# Editing a nanobody against the UPF0102 protein DBX63_05305

The starting design is a 126-residue nanobody modelled against the UPF0102 protein DBX63_05305 from Clostridia. Every structure and binding change described here comes from computation, not from experiment.

Target sequence: MNRRELGALGEALALRYMQERGFVLLAKNYRALRCEIDLVLRDGKTIVFAEVKTRAASSAYGLGREAVTAAKQRNIAKAAAAYLAAYSLYDACVRFDVLEVDAANNSVTHIPGAFTL

Starting design: QVQLQESGGGLVQAGGSLTLSCAVSGLTSSLKLMGWFRQAPGKEREFVAAISWSGGSTYYTDSVKGRFTISRDNAKNTVFLQMNSLKPEDTAVYYCAATRFNLGELPSFPELYSYWGQGTQVTVSS

Modelled complex:
């Protein structure tokens, strides 16, 4: 399975995981201003922008909990701002989450609010 | 809409103090958060401090904690940045910014701020 196919599998697993937990899908692979958000979801009044990180096999580092870089966070925030403006979501709460997918075990770890100071 | 006007910038010696002001006018009832950002020549605009419009919660970047204080005058729609113990690396154009989005713990992304002032120059000489 190549890297693109693995990423698509990881996003599908992550989306199913979140939908089973009551999140509503608003957009997949949303692109704006040359930036991309893997999943845009709604949890009640909160708009959740989620980054999906997929591993093909388990590692000694567990689920491979690697921090999203500052540059990546800014790019995701840029696309998130465009999304919020395009849909006039000015009163919504905003959150950025990370979904770590272990493709070998079909397991998902949800890290809510991963873009904290 | 919302208009922001900074004032209080200038030249100051290292170790000195300045107070920046941001006068806020227009439809302010929609605002959730006010922030200060700064940009030095050749660098990206960076977060300095933020304050919730209604609740007084404050946020600071690490390099200014203990030296800078953000505050709001409840009666006058004015946000202040008190800058003490200034260093040459604090030299920058300082921008006031405001957002309608409820950002929670995410005050540091300039891309999430909708309204910006014109900027005021702060120069700290050694």
């Amino acid at each position: 399975m190549n890297r693109r196919e693995l990423g698509a599998l990881g996003e599908a697993l992550a989306l199913r995981y979140m939908q089973e937990r009551g999140f509503v899908l608003l957009a997949k692979n949303y692109r704006a201003l040359r930036c991309e958000i893997d999943l845009v979801l709604r949890d009640g009044k909160t708009i959740v922008f989620a980054e999906v990180k997929t591993r093909a096999a388990s590692s000694a580092y567990g689920l491979g909990r690697e921090a999203v870089t500052a540059a990546k966070q800014r790019n995701i925030a840029k696309a998130a701002a465009a999304y919020l403006a395009a849909y006039s979501l000015y009163d919504a709460c905003v959150r950025f989450d990370v979904l770590e997918v272990d493709a070998a075990n079909n397991s998902v770890t949800h890290i809510p609010g991963a873009f904290t100071l | 809409q919302v208009q922001l006007q900074e004032s209080g910038g200038g030249l100051v010696q290292a170790g000195g103090s300045l107070t920046l002001s941001c006068a806020v006018s227009g439809l302010t009832s929609s605002l959730k958060l006010m922030g200060w950002f700064r940009q030095a020549p050749g660098k990206e605009r960076e977060f300095v401090a933020a304050i919730s419009w209604s609740g007084g919660s404050t946020y600071y970047t690490d390099s200014v904690k203990g030296r800078f204080t953000i505050s709001r005058d409840n009666a006058k729609n004015t946000v202040f940045l008190q800058m003490n113990s200034l260093k040459p690396e604090d030299t920058a154009v300082y921008y006031c910014a405001a957002t309608r989005f409820n950002l929670g713990e995410l005050p540091s992304f300039p891309e999430l701020y909708s309204y910006w002032g014109q900027g005021t120059q702060v120069t700290v000489s050694s």

Residues are numbered sequentially along each chain, with no antibody numbering scheme.

The binder meets the target mainly through its CDR3 loop. Binder R100 and F101 lie against target Y90, and binder N102 makes a backbone hydrogen bond with target strand residue V94. Binder L106, P107 and S108 together cover target F96, F115 and L117, while binder F109, E111 and L112 line a target helix from Q73 to A81. Outside CDR3, binder K32 and E44 form salt bridges with target D91 and R74, respectively.

Each trial edits the reference, meaning the best design so far, and is compared with it.

## Trial 1: F109->I

Problem: Binder F109 rests against target helix residues Q73, R74 and A77. Does F109->I impair predicted binding?

Solution: No; predicted binding is left about the same, and the reference stays. I109 leaves the helix for target F96 and L117, while binder L106 loses target F115 and binder P107 loses target L117. The new hydrophobic contacts may offset those given up.

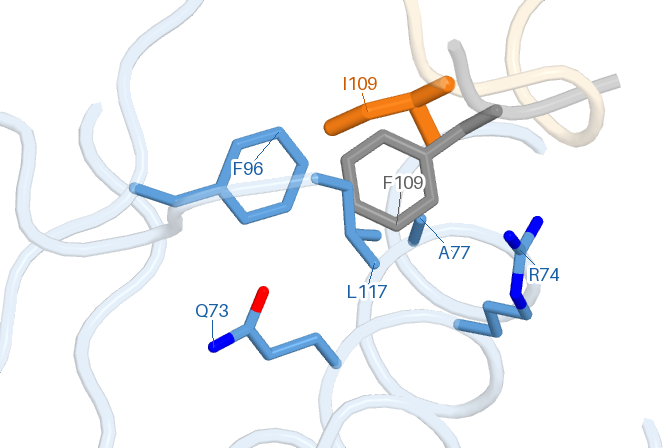
F109->I beside target Q73, R74, A77, F96 and L117, with the old side chain gray, the new one orange and target residues blue. Each close-up shows one of several predicted models, with close polar atoms joined by dashes; the discussion ignores those that don't recur across predictions.

## Trial 2: E105->G

Problem: Binder E105, in CDR3, only grazes target F115 and L117. Is the interaction likely to be reinforced by E105->G?

Solution: No, it is likely left as is, and the edit is not kept. G105 makes no lasting contact, though binder L106 now reaches target T116. The glutamate side chain probably contributes little.

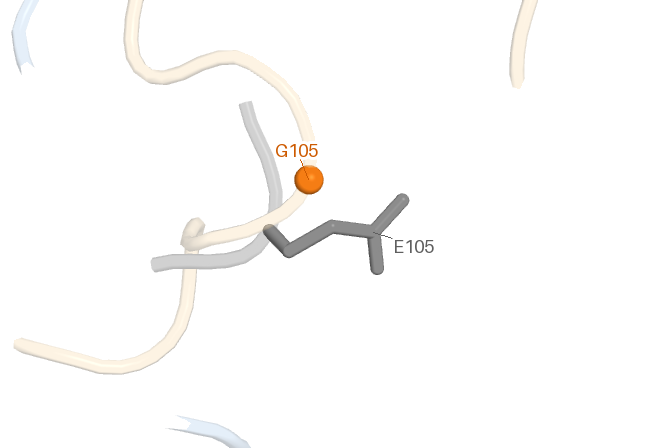
E105->G, with no target residue near enough to draw.

## Trial 3: F109->Q

Problem: F109->Q puts a polar amide where the binder's ring meets target Q73, R74 and A77. Can you tell whether this damages the interface?

Solution: Yes, binding likely suffers greatly, so F109 stays. The variant cannot be placed reliably on the target. A plausible reason is that glutamine offers less hydrophobic surface and is costly to bury without hydrogen-bond partners.

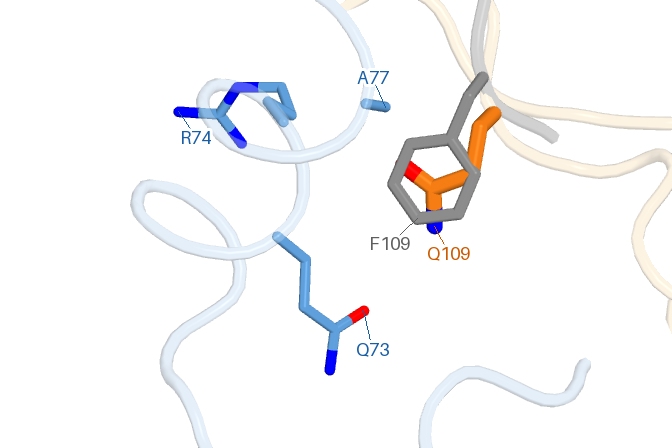
F109->Q with target Q73, R74 and A77.

## Trial 4: E111->G

Problem: Binder E111, in CDR3, lies against target A77 and K78. Does removing its side chain with E111->G impair predicted binding?

Solution: Yes, predicted binding is severely impaired, and the edit is dropped. No dependable bound arrangement emerges. Glycine removes a negative charge near the target's positive R74 and K78 and may also loosen the loop; either could contribute.

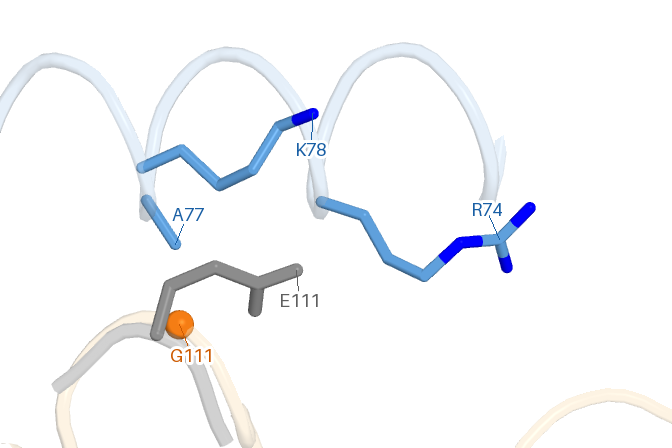
E111->G with target R74, A77 and K78.

## Trial 5: F101->Y

Problem: Binder F101, in CDR3, touches target L84 and Y90. Is the interaction likely to be reinforced by F101->Y, which adds a hydroxyl to the ring?

Solution: Yes, it is likely reinforced, and this variant becomes the reference. Y101 keeps those neighbors and adds target V94, although the salt bridge from binder K32 to target D91 disappears. The hydroxyl shows no hydrogen bond to the target, so the benefit may come from a fuller fit between helix and strand.

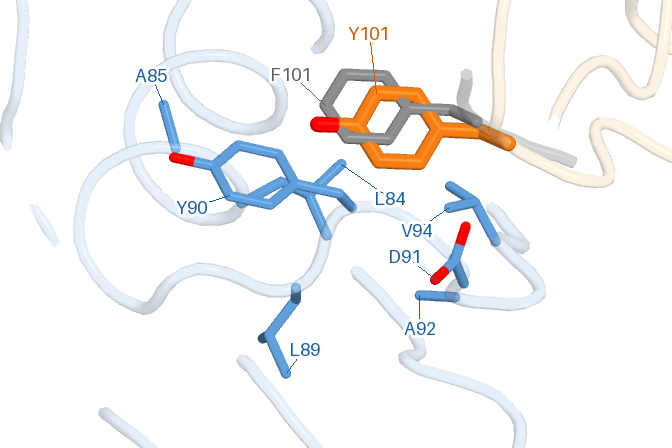
F101->Y with target L84, A85, L89, Y90, D91, A92 and V94.

## Trial 6: L112->N

Problem: In the new reference, binder L112 in CDR3 sits against target A81 and F96. Can you tell whether L112->N damages the interface?

Solution: Yes, binding likely suffers badly, and L112 is retained. The variant's position on the target is too uncertain to assign contacts. Asparagine is shorter and polar, which probably suits these nonpolar neighbors poorly.

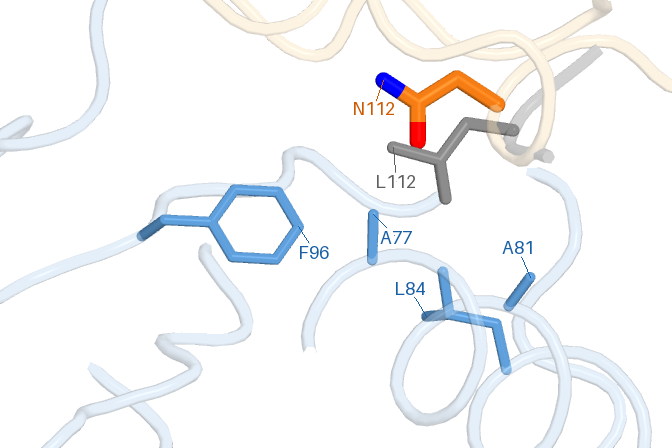
L112->N, overlaid on the reference's pose, with target A77, A81, L84 and F96.

## Trial 7: Y101->V

Problem: Binder Y101 spans target L84, Y90 and V94. Does Y101->V impair predicted binding?

Solution: Yes, predicted binding is greatly impaired, so the reference keeps Y101. Valine still touches target L84 and V94 but no longer reaches Y90. Phenylalanine and tyrosine both make that contact, suggesting that this position needs the reach of an aromatic ring.

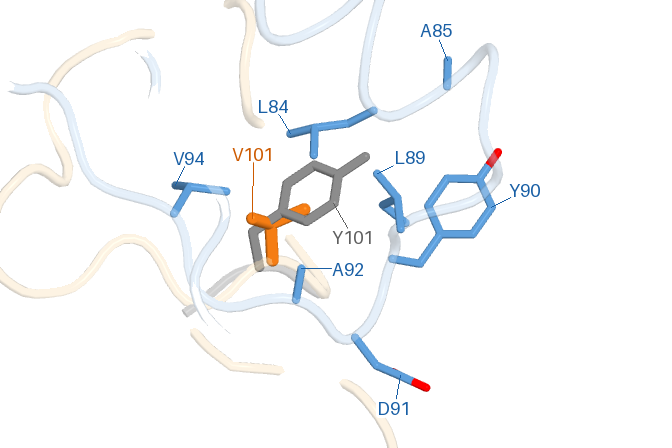
Y101->V with target L84, A85, L89, Y90, D91, A92 and V94.

## Trial 8: M34->V

Problem: Binder M34, in CDR1, has no persistent contact with the target. Is the interaction likely to be reinforced by M34->V?

Solution: Yes, it is likely reinforced, and V34 joins Y101 in the reference. Valine makes no lasting contact either, so the interface does not explain the gain. A change in the nanobody's internal packing is one possibility.

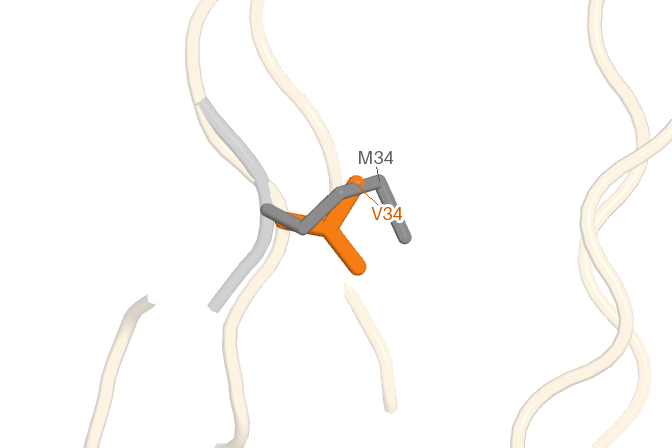
M34->V, with no target residue near enough to draw.

## Trial 9: S108->H

Problem: Binder S108, in CDR3, just brushes target L117. Can you tell whether the bulkier side chain of S108->H damages the interface?

Solution: No, it likely benefits binding, and H108 enters the reference. The histidine hydrogen-bonds to the backbone of target F115 and lies against T116 and L117. Binder L103 now meets target V94, and binder E105 touches target T116 and forms a backbone hydrogen bond with target L117. A ring that can both pack and hydrogen-bond may help hold the target's C-terminal tail against CDR3.

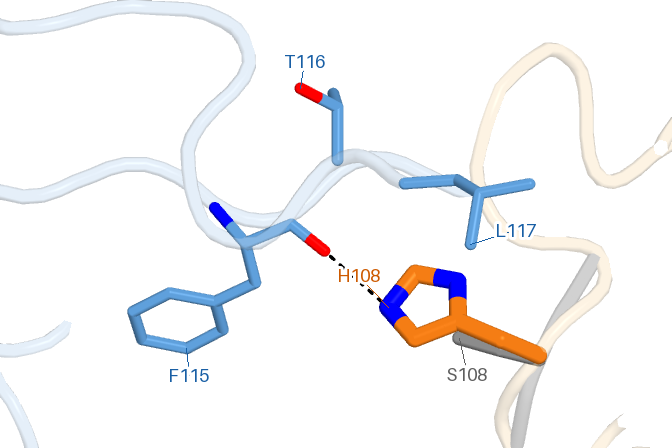
S108->H with target F115, T116 and L117.

## Trial 10: F109->L

Problem: Binder F109 now contacts target F96 and F115 as well as Q73, R74 and A77. Does F109->L impair predicted binding?

Solution: Yes, predicted binding is sharply impaired, and F109 remains. Leucine keeps only target Q73 and A77. Binder H108 gains a hydrogen bond to target Q73, but binder L103 and E105 lose the contacts acquired in trial 9. Leucine misses target F96, which isoleucine reaches in trial 1; that may explain their different outcomes, though the references also differ.

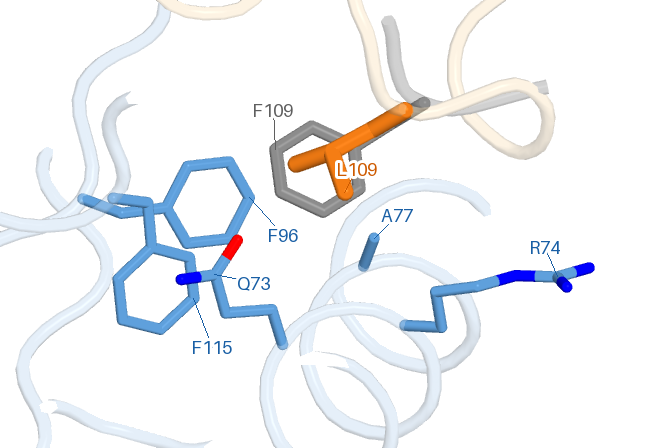
F109->L with target Q73, R74, A77, F96 and F115.

## Trial 11: L106->K

Problem: Binder L106, in CDR3, covers target V94, R95, F96, F115 and T116. Is the interaction likely to be reinforced by L106->K?

Solution: No, it is likely left much as it is, and the reference stands. Lysine leaves the strand and lies along target G113, F115 and T116. Binder E105 loses its hold on target T116 and L117, while binder H108 gains a hydrogen bond to the backbone of target T116. That bond and lysine's long hydrocarbon stem may compensate.

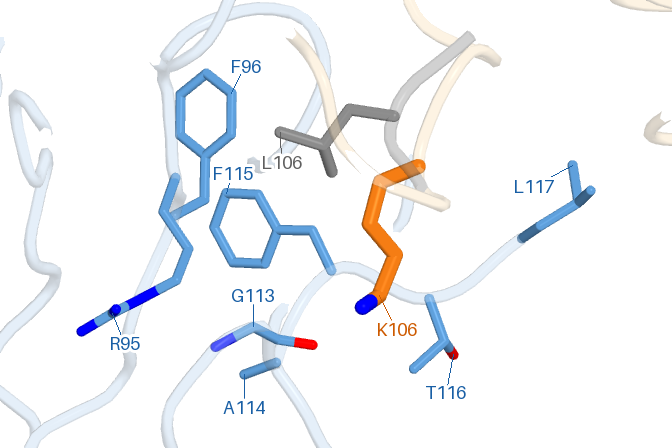
L106->K with target R95, F96 and G113 through L117.

## Trial 12: E111->D

Problem: Binder E111 now touches target R74, A77 and K78, forming a salt bridge with R74. Can you tell whether E111->D damages the interface?

Solution: No, binding likely holds at about the same level, and the reference keeps E111. The shorter aspartate touches only target K78, and binder L106 loses target V94. Since the salt bridge goes without evident cost, a negative charge near this basic helix may be enough.

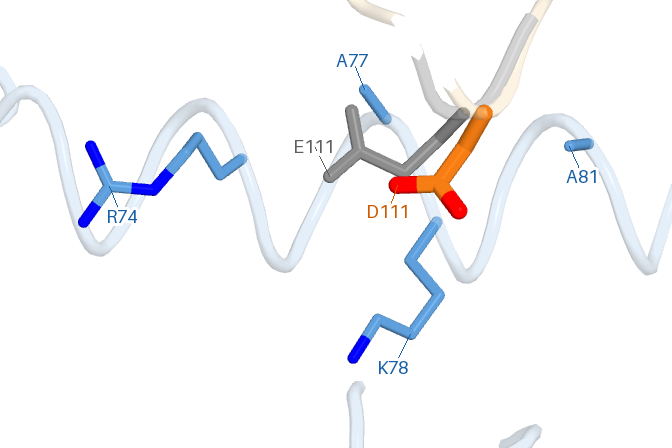
E111->D with target R74, A77, K78 and A81.

## Trial 13: F109->T

Problem: Binder F109 links the target's Q73, R74 and A77 to its F96 and F115. Does F109->T impair predicted binding?

Solution: Yes, predicted binding is heavily impaired, and the edit is discarded. The variant has no trustworthy placement on the target. Threonine branches like isoleucine but is smaller and polar, so it probably offers too little hydrophobic surface.

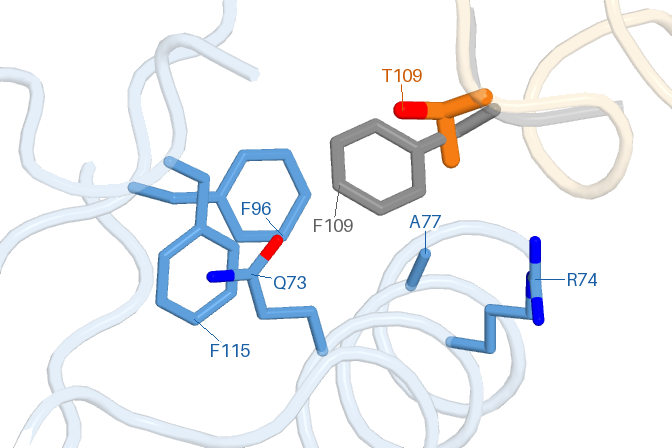
F109->T with target Q73, R74, A77, F96 and F115.

## Trial 14: L106->V

Problem: Binder L106 meets target V94, R95 and F96 on the strand, and F115 and T116 on the tail. Is the interaction likely to be reinforced by L106->V?

Solution: No, it is likely about unchanged, and L106 stays. Valine retains only target F96 and F115. Binder E105 loses its tail contacts, and binder E111 loses target A77. Leucine's wider coverage therefore seems dispensable.

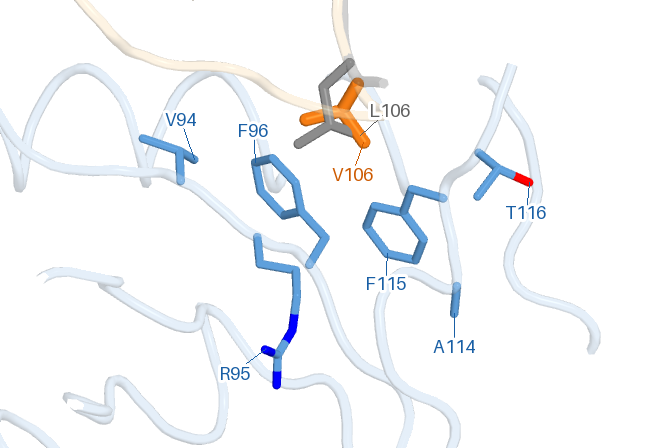
L106->V with target V94, R95, F96, A114, F115 and T116.

## Trial 15: L112->V

Problem: Binder L112 nestles against target A81 and F96. Can you tell whether L112->V, which keeps the position nonpolar, damages the interface?

Solution: Yes, binding likely suffers severely, and the reference is unchanged. No reliable complex is predicted. Valine and asparagine both fare poorly here, which suggests that leucine's size and shape matter, and that hydrophobicity alone is insufficient.

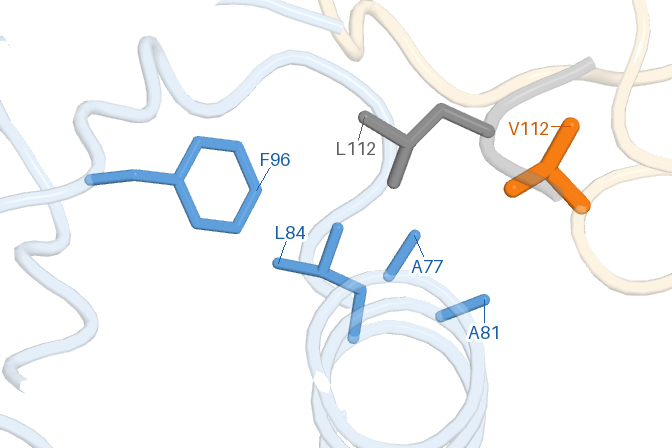
L112->V with target A77, A81, L84 and F96.

## Trial 16: E111->Q

Problem: Binder E111 pairs with target R74 and leans on A77 and K78. Does E111->Q, similar in size but uncharged, impair predicted binding?

Solution: Yes, predicted binding is greatly impaired, so E111 stays. Glutamine keeps target A77 and K78 but loses R74. Binder E105 also loses its tail contacts, and binder L106 loses target T116. With aspartate tolerated and both glycine and glutamine costly, negative charge appears to matter more than length.

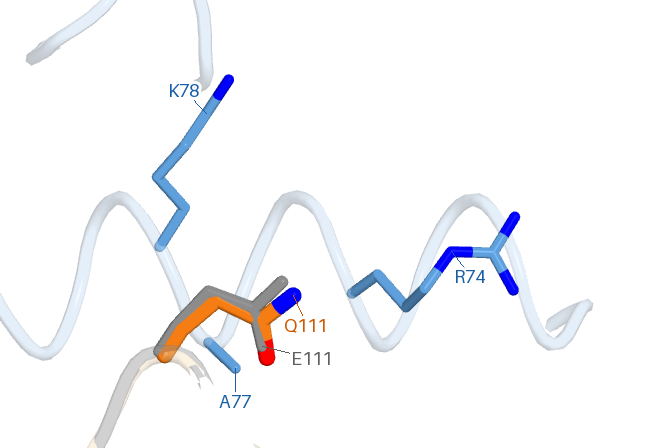
E111->Q with target R74, A77 and K78.

## Trial 17: L106->Y

Problem: Binder L106 sits among target V94, R95, F96, F115 and T116. Is the interaction likely to be reinforced by L106->Y?

Solution: No, it is likely left about as is, and the edit is not adopted. Tyrosine keeps those neighbors, adds target A114 and hydrogen-bonds to the backbones of target F96 and A114. Binder Y101 also reaches target L89. However, binder N102 loses a backbone hydrogen bond with target A92, and binder L103 and F109 lose target V94 and F96, respectively. The gains and losses may cancel.

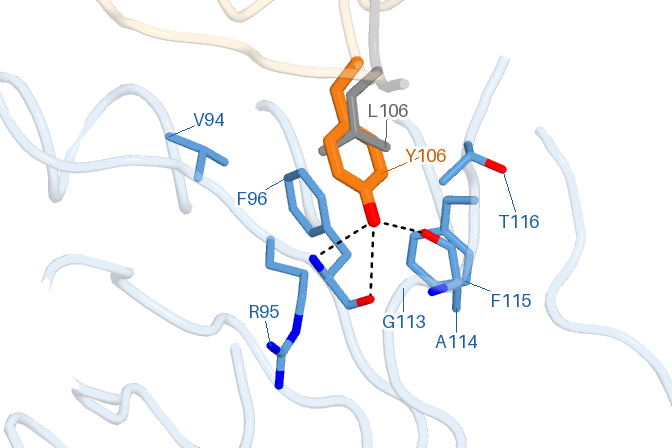
L106->Y with target V94, R95, F96 and G113 through T116.

## The final design and what the target wants

The best design carries M34->V/F101->Y/S108->H and is predicted to bind far better than the starting design, with a confidently modelled interface.

Final design: QVQLQESGGGLVQAGGSLTLSCAVSGLTSSLKLVGWFRQAPGKEREFVAAISWSGGSTYYTDSVKGRFTISRDNAKNTVFLQMNSLKPEDTAVYYCAATRYNLGELPHFPELYSYWGQGTQVTVSS

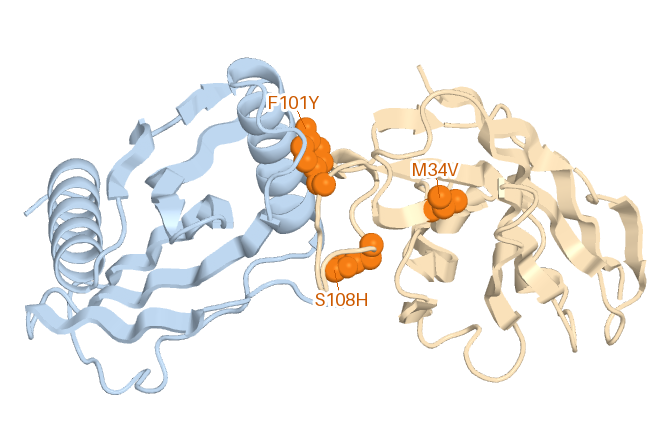
The whole final complex, with the target pale blue, the binder pale orange and the side chains of M34->V/F101->Y/S108->H as orange spheres.

The predictions favor a CDR3 that engages the target's helix, strand and tail together. At binder position 101 they favor an aromatic ring, preferably tyrosine, against target L84, Y90 and V94. At 108, histidine is preferred to serine, probably because it grips the target's tail. Backbone hydrogen bonds from binder N102 and E105 accompany these contacts. Valine is favored at binder position 34, for reasons the contacts do not reveal.

Along the target helix, the predictions favor phenylalanine at binder position 109, reaching target F96 and F115; isoleucine matches it in the starting design, the only setting where it is tried. They also favor an acidic residue at binder position 111, near target R74 and K78, and leucine at binder position 112, against target A81 and F96.

Binder position 106 accepts lysine, valine or tyrosine, and 105 accepts glycine in the starting design, all without predicted gain. The choices to avoid in the binder, by these predictions, are valine at 101, leucine or the polar glutamine and threonine at 109, loss of the negative charge at 111, and smaller side chains at 112.